# Minibinder variants against a bacterial RidA family protein

Target sequence: MNQPKFFVTPGYGEYMLNELHYSQAVKIGDRVETSGQGGWDDDLQIPESLADEIAQAFRNVERTLATAGASWEDVVHINSYHVGGLPPEVNEVMVKLYSLRLENRLFEHSSAINGTI

Starting binder sequence: GKKLFLLMMEAQVTSDDGNNEPFLTEEEFLASVRVARFYVKARAKAVGGYTPEDIDEAAREMAALLRAQLEKSRRLLQ

Predicted complex (target, then binder):
Amino acid sequence: MNQPKFFVTPGYGEYMLNELHYSQAVKIGDRVETSGQGGWDDDLQIPESLADEIAQAFRNVERTLATAGASWEDVVHINSYHVGGLPPEVNEVMVKLYSLRLENRLFEHSSAINGTI
Amino acid sequence: GKKLFLLMMEAQVTSDDGNNEPFLTEEEFLASVRVARFYVKARAKAVGGYTPEDIDEAAREMAALLRAQLEKSRRLLQ
């Protein structure tokens, strides 16, 4: 029984499903994938501070994983997409938040950065 | 010009069998691009001080990042 199960994060996820026609997570067997999570709240508002936006994105990943019965402890790979690149102040926040969630566990991540020159 | 920074994250959890291949279809990619365009506009409005051209450039940047990921995923499936 490996049919996909789809999950909608309460709040903003209902908007995304109804208006943008996609779910926040999919589970096939034990495998879970989330769609891209940004730093929005349930009213689709974005914090002014970049650090707060990043922290919100991490919380939205956690909320979305939870709908599928998973948590940050289960994560084995992150794709992160960085408009504007990874300047030191962004990278420092990312490293701090990863450290808090992953407890020094090895995991695989891929950071996508603008390669246009 | 004022540079726009934002982040979007996709997380993956796998089973003991180690199947970590992305579950992205072209339809899911197109939906992600729509979400990304919304997100760029919302971020630019929250911070303020961006021109329409700044917003369009950031949206193209996010779409290009997402397209590169789709192309990478397609190669892994072949």
């Amino acid at each position: 029984m490996n049919q996909p199960k789809f999950f909608v994060t309460p709040g903003y996820g209902e908007y995304m499903l109804n208006e943008l026609h996609y779910s926040q997570a999919v589970k096939i067997g034990d495998r879970v994938e989330t769609s891209g999570q940004g730093g929005w709240d349930d009213d689709l508002q974005i914090p002014e501070s970049l650090a707060d936006e990043i922290a919100q994105a991490f919380r939205n990943v956690e909320r979305t994983l939870a709908t599928a019965g998973a948590s940050w402890e289960d994560v084995v790979h992150i794709n992160s997409y960085h408009v504007g690149g990874l300047p030191p102040e962004v990278n420092e926040v990312m490293v701090k938040l990863y450290s808090l969630r992953l407890e020094n566990r090895l995991f695989e991540h891929s950071s996508a950065i603008n390669g246009t020159i | 010009g004022k540079k726009l920074f934002l982040l979007m994250m996709e997380a993956q959890v796998t089973s003991d069998d180690g199947n970590n291949e992305p579950f992205l279809t072209e339809e899911e990619f197109l939906a992600s691009v729509r979400v990304a365009r919304f997100y760029v506009k919302a971020r630019a409005k929250a911070v303020g001080g961006y021109t329409p051209e700044d917003i369009d450039e950031a949206a193209r940047e996010m779409a290009a990042l997402l397209r590169a990921q789709l192309e990478k995923s397609r190669r892994l499936l072949q």

All structures and binding effects described here were computed, and none was measured.

## K3S and L7F

Predicted affinity fell with K3S and L7F. In the binder's strand, L7 had packed against target I54, S80, H82 and M94; F7 traded S80 for A57. In the preceding loop, S3 lost the contact K3 had made with target G84. Either change could have been responsible.

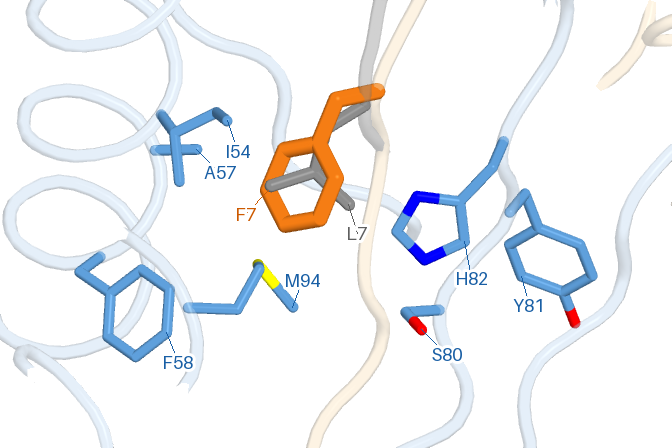
L7F, with the old side chain gray, the new one orange, and target residues including I54, H82 and M94 blue. These views use one predicted model apiece and draw its polar contacts as dashes; a bond that most other predictions lack is treated as absent in the text.

## M8A, M9Q and F38V

The calculation strongly disfavored M8A, M9Q and F38V, and could not place the binder reliably. M8 had rested on target G36 and Q37, M9 among hydrophobic target residues including F58 and Y98, and F38 on target L44. Shrinking two nonpolar side chains and making another polar probably removed too much packing.

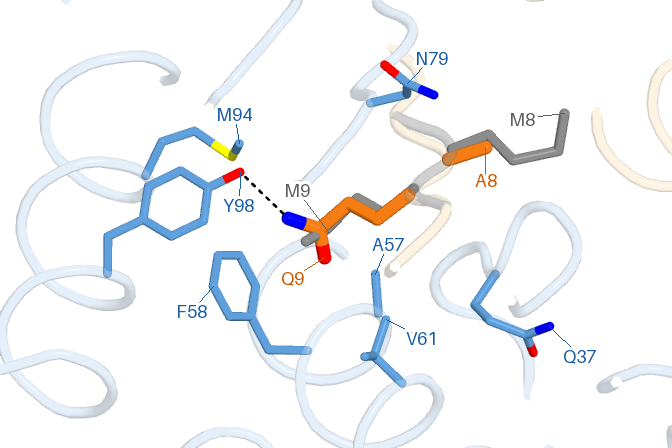
M9Q and M8A with target Q37, F58, V61 and Y98.

## L7S and Q12V

Predicted affinity rose with L7S and Q12V, and this variant became the working design. S7 exchanged leucine's packing for hydrogen bonds to target H82 and, through its backbone, E53. V12 kept the backbone bonds to target V76 and H77 and added packing against E33. Valine suits strands, which may have helped, but neither substitution was tested alone.

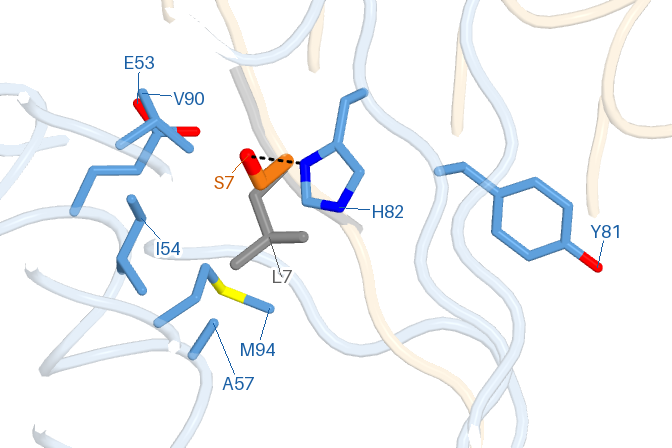
L7S with target E53, I54, H82 and M94.

## L24M and F38W

L24M with F38W was expected to enhance affinity, and both were carried forward. M24, in a loop, only grazed target Y81, where L24 had lacked a steady partner. In the first helix, W38 met the same target residues as F38: M16, L20, W40 and L44. The larger ring may have covered this hydrophobic patch more fully.

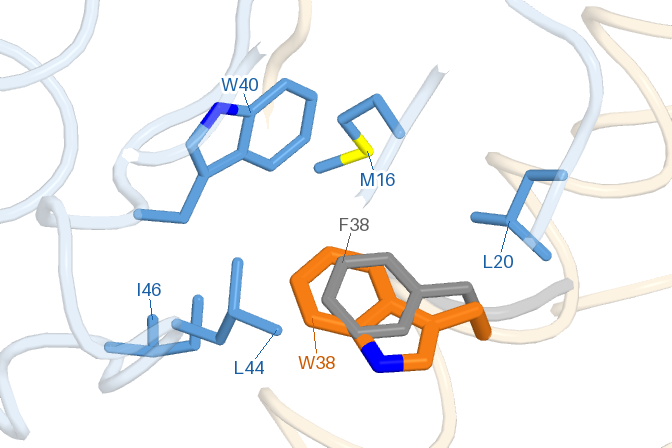
F38W with target M16, L20, W40 and L44.

## N20Q and W38F

N20Q and W38F left predicted affinity about the same and were not adopted. In the binder's long loop, Q20 kept target V76 but lost H77, while F38 exchanged target W40 for Y15. Either aromatic residue therefore seemed acceptable at position 38, which cautions against crediting tryptophan alone for the previous gain.

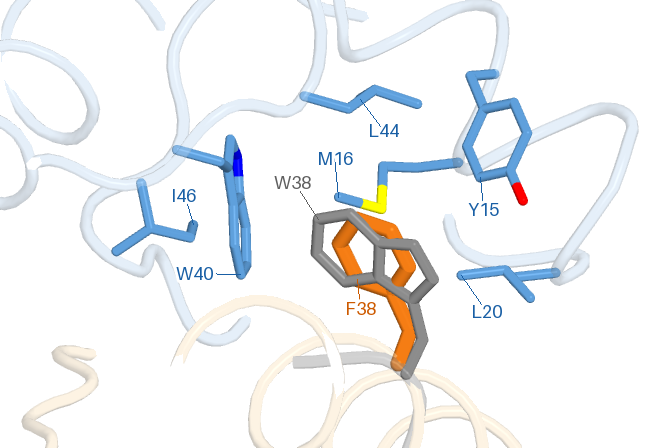
W38F with target Y15, M16, L20 and W40.

## E10D and R34Y

The variant carrying E10D and R34Y was expected to be a weaker binder. In the strand, D10 kept glutamate's contacts and added a hydrogen bond to target N79. In the first helix, Y34 replaced a hydrogen bond to the backbone of target L20 with packing. Binder V35 and W38 lost target L20 and M16, respectively, so the helix may have sat less snugly.

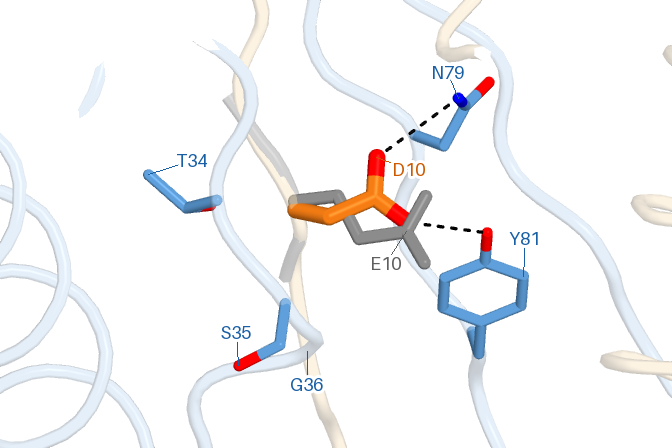
E10D with target N79 and Y81.

## S7L, D17P and F23L

Together, S7L, D17P and F23L lowered predicted affinity. L7 regained packing on target I54, S80 and M94, and L23 added packing on target V26, I28, R31 and E33. Position 17 had no steady partner before or after, but binder N20 lost target V76 and H77. Proline may have bent the loop unfavorably.

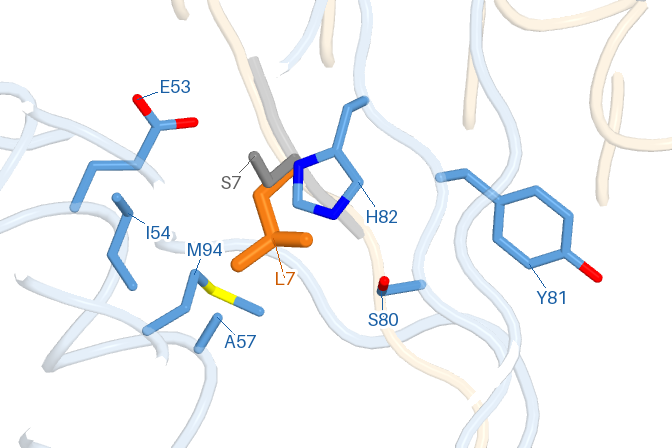
S7L with target I54, S80 and M94.

## S7L, F23L and V40A

The calculation favored S7L, F23L and V40A, and all three entered the working design. L7 replaced serine's hydrogen bonds with packing on target I54, H82 and M94, and binder F5 shifted from target G84 and P87 to E53, I54 and V90. L23 kept the backbone bond to target E33, and position 40 remained without a steady contact. This variant differed from the preceding one only at positions 17 and 40, suggesting that D17P had hurt, V40A helped, or both.

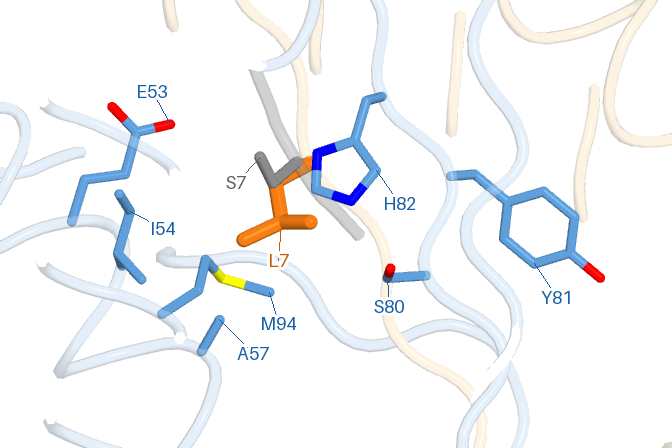
S7L with target E53, I54, H82 and M94.

## F5P, L7P and V12A

F5P, L7P and V12A were expected to reduce affinity. P5 made only glancing contacts where F5 had packed, P7 lost target H82 and M94 while moving toward L50 and E53, and A12 kept only its backbone bonds. Lost packing was a likely cause, along with proline's poor fit in a strand.

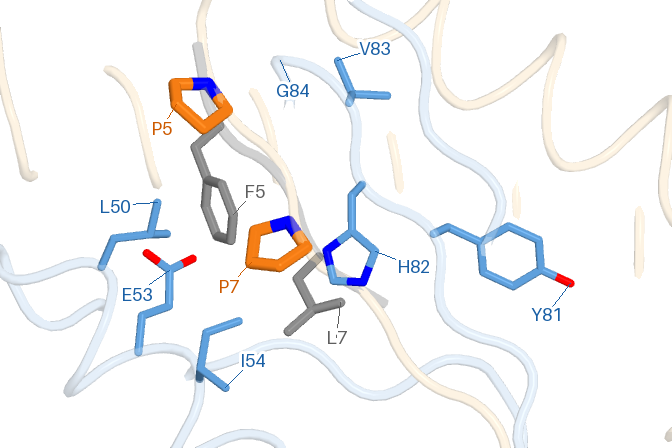
L7P and F5P with target L50, E53, I54 and H82.

## N20Q and E21R

With N20Q and E21R, predicted affinity fell. Q20 left target V76 and took over the backbone bond to target R31, while R21 merely brushed R31 and E33. Binder P22 and L23 also lost their contacts, suggesting an unsettled loop. N20Q had appeared in a neutral variant, so suspicion fell more on E21R.

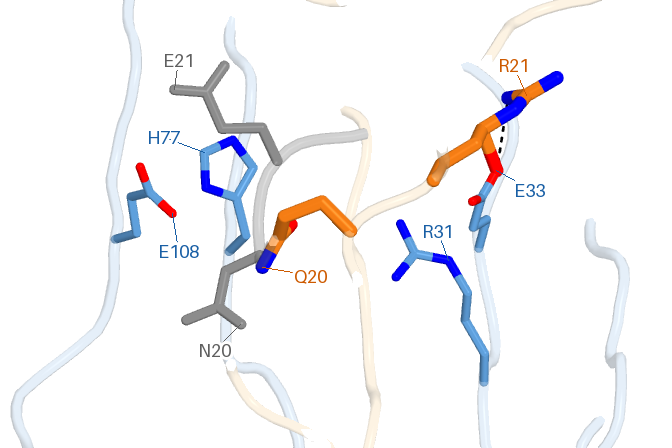
E21R and N20Q near target R31, E33 and H77, with the old binder overlaid on the new pose.

## L6P and E61R

L6P and E61R were disfavored by the calculation. P6 moved to target L50, E53 and H82, losing leucine's packing and backbone bond with target V83. In the second helix, R61 kept target V83 and N114 and added contacts through I117. Proline lacks a backbone NH, and the broken strand pairing plausibly outweighed these additions.

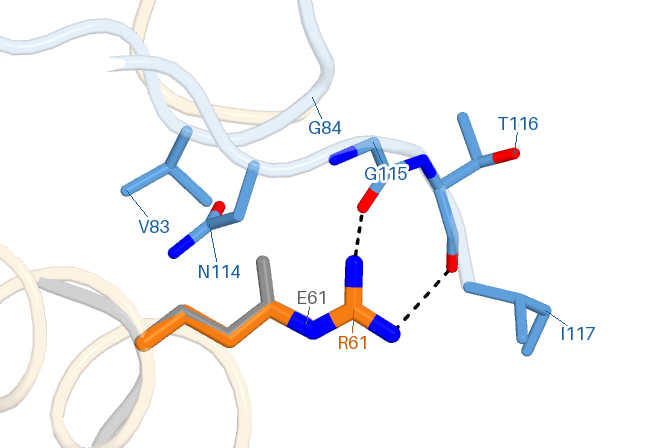
E61R with target V83, N114, G115, T116 and I117.

## F5W and S32Y

Predicted affinity held roughly steady with F5W and S32Y, and neither was kept. W5 retained phenylalanine's partners and added target G84. In the first helix, Y32 lay against target Y22 and S35, where serine had only skimmed Y22. The added bulk brought no evident benefit, perhaps because binder V12 and W38 lost some packing.

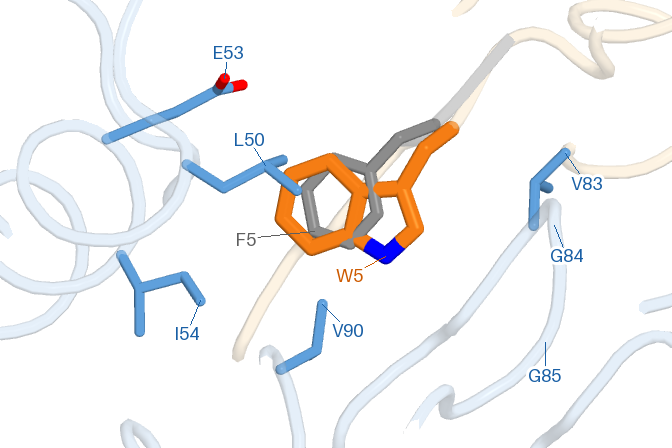
F5W with target L50, I54, G84 and V90.

## L7W and V12H

A weaker binder was expected from L7W and V12H. W7 kept leucine's partners and reached target A57 and F58, while H12 made the same contacts as valine. Binder F5 lost target E53 and I54, so the large ring may have displaced its neighbor. Histidine may also have suited the strand less well.

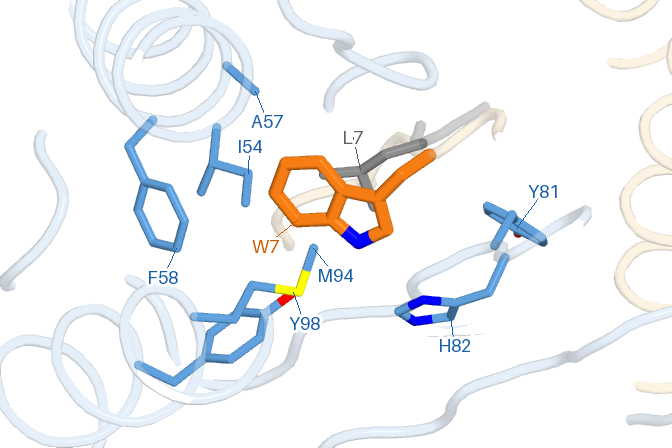
L7W with target I54, A57, F58 and M94.

## P22V and L65I

P22V and L65I made little difference to predicted affinity, so the working design stood. V22 rested on target N79 as proline had. In the binder's second helix, I65 kept target Y81 and N114 but lost A112 and I113, suggesting that those contacts were dispensable here.

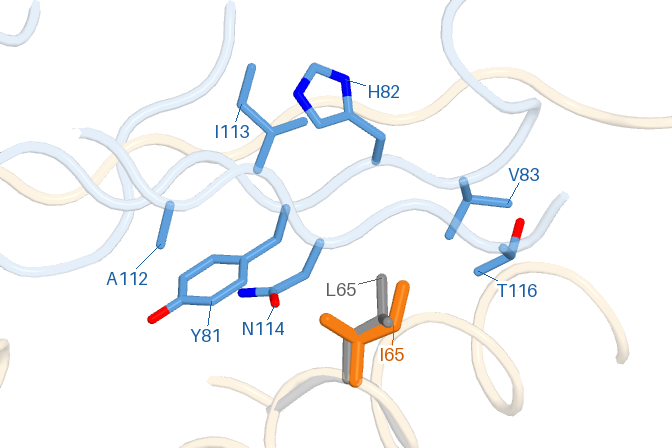
Binder L65I with target Y81, A112, I113 and N114.

## N20Y and E21L

The calculation was about indifferent to N20Y and E21L, which were not retained. Y20 stayed on target V76 and reached E108; L21 preserved the backbone bond to target R31 and added packing on H77. The loop seemed to tolerate new side chains while its existing contacts survived.

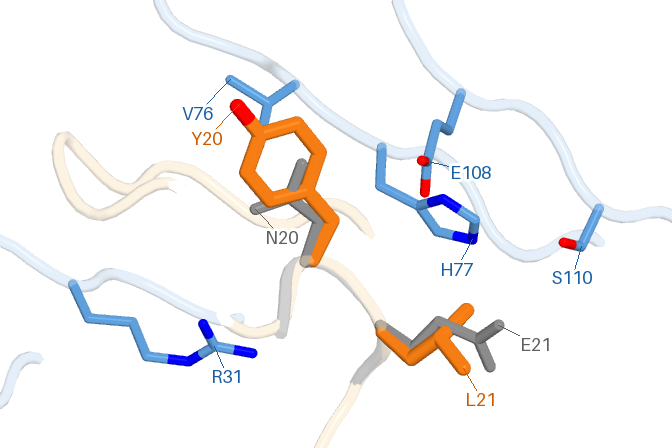
N20Y and E21L with target R31, V76, H77 and E108.

## A11I, T14I and E28D

Predicted affinity dropped with A11I, T14I and E28D. Strand residue A11 had faced target L65 and V75, and I11 also met target T34, V61, W72 and I78. I14 settled against target D30, which threonine had only grazed, and D28 removed a close approach to the like-charged target E33. These apparent gains did not explain the result, though isoleucine may have crowded position 11.

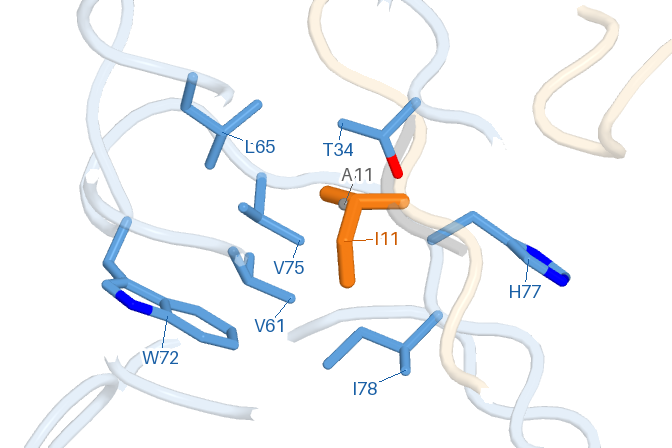
A11I with target V61, L65, W72, V75 and I78.

## L7T, N20R and M62W

L7T, N20R and M62W were expected to reduce affinity. T7 hydrogen-bonded to target H82 but lost M94, and binder F5 slipped back to target G84 and P87. R20 stayed on target V76, while W62 kept target V83 but lost Y81. Poorer packing in either the strand or the second helix could account for the decline.

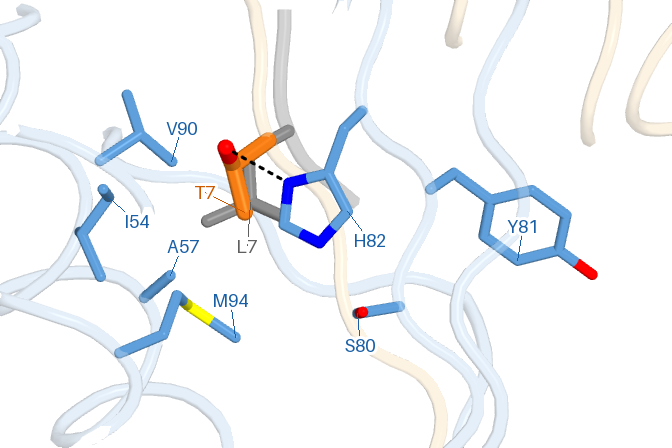
L7T with target I54, H82 and M94.

## E10F and R34F

E10F and R34F left predicted affinity essentially unchanged and were set aside. F10 lost the hydrogen bond to target Y81 but lay against S35, G36 and Y81, keeping its backbone bond to target N79. F34 traded its hydrogen bond with target L20 for packing. Nonpolar contact may have compensated for the lost bonds.

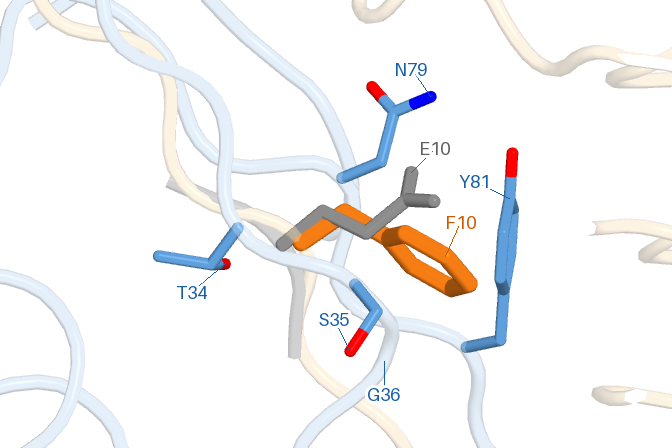
E10F with target S35, G36, N79 and Y81.

## V12K, R43K and Q69T

Predicted affinity fell sharply with V12K, R43K and Q69T. K12 kept valine's contacts, and K43 preserved the salt bridge to target E53. T69 lost the hydrogen bond to target N79, and binder N19, N20 and P22 lost their contacts. Lysine at position 12 may have disturbed that loop, but the contacts did not clearly explain so large a fall.

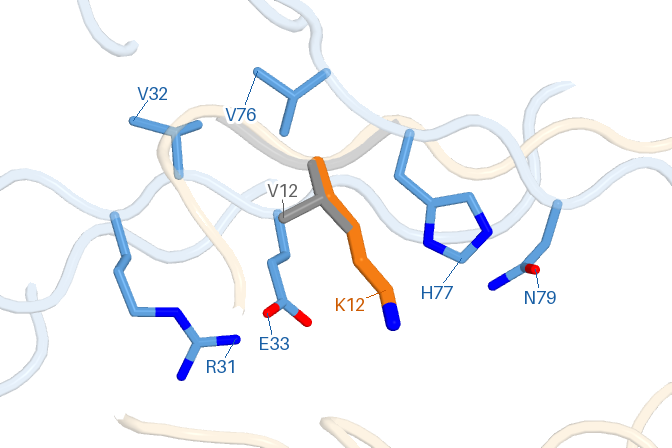
V12K with target E33, V76 and H77.

## The final design

The best design came from the S7L, F23L and V40A variant and was expected to be a far stronger binder than the start. It carried Q12V, F23L, L24M, F38W and V40A, with L7 restored.

Final binder sequence: GKKLFLLMMEAVVTSDDGNNEPLMTEEEFLASVRVARWYAKARAKAVGGYTPEDIDEAAREMAALLRAQLEKSRRLLQ

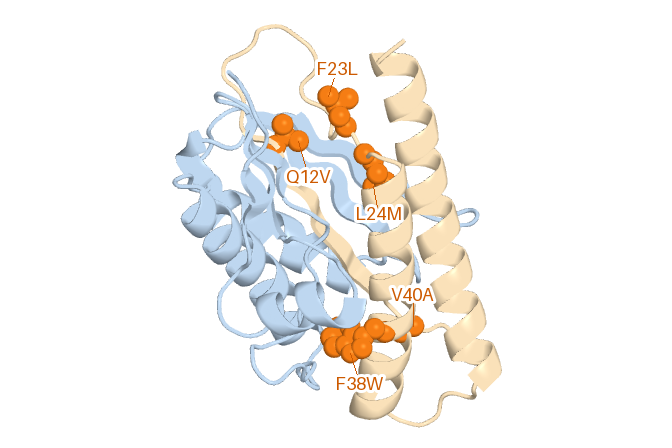
The final complex, with the target pale blue, the binder pale orange and side chains that differ from the start as orange spheres.

## What this target wants from a binder

The predictions favor a strand at binder positions 6 to 13 whose backbone pairs with target segments V32 to Q37 and V76 to V83. Its preferred side chains are nonpolar and modest in size: leucine at 7, methionine at 8 and 9, alanine at 11 and valine at 12. Serine at 7 was workable alongside Q12V. Just before the strand, an aromatic residue at 5 suits target L50, I54 and V90.

In the binder's first helix, the models favor V35 and an aromatic residue at 38 against the target patch around M16 and L20, with Y39 and R43 bonding to target E53. In the second helix, binder M62, L65 and Q69 cover target Y81, with Q69 also bonding to target N79.

The predictions argue against proline in the strand, large rings at 7, small or polar replacements at 8 and 9, lysine at 12, and changes that detach the loop around binder positions 19 to 23. Added contacts alone often brought no predicted gain. Because every variant combined substitutions, these preferences for individual positions remain inferences.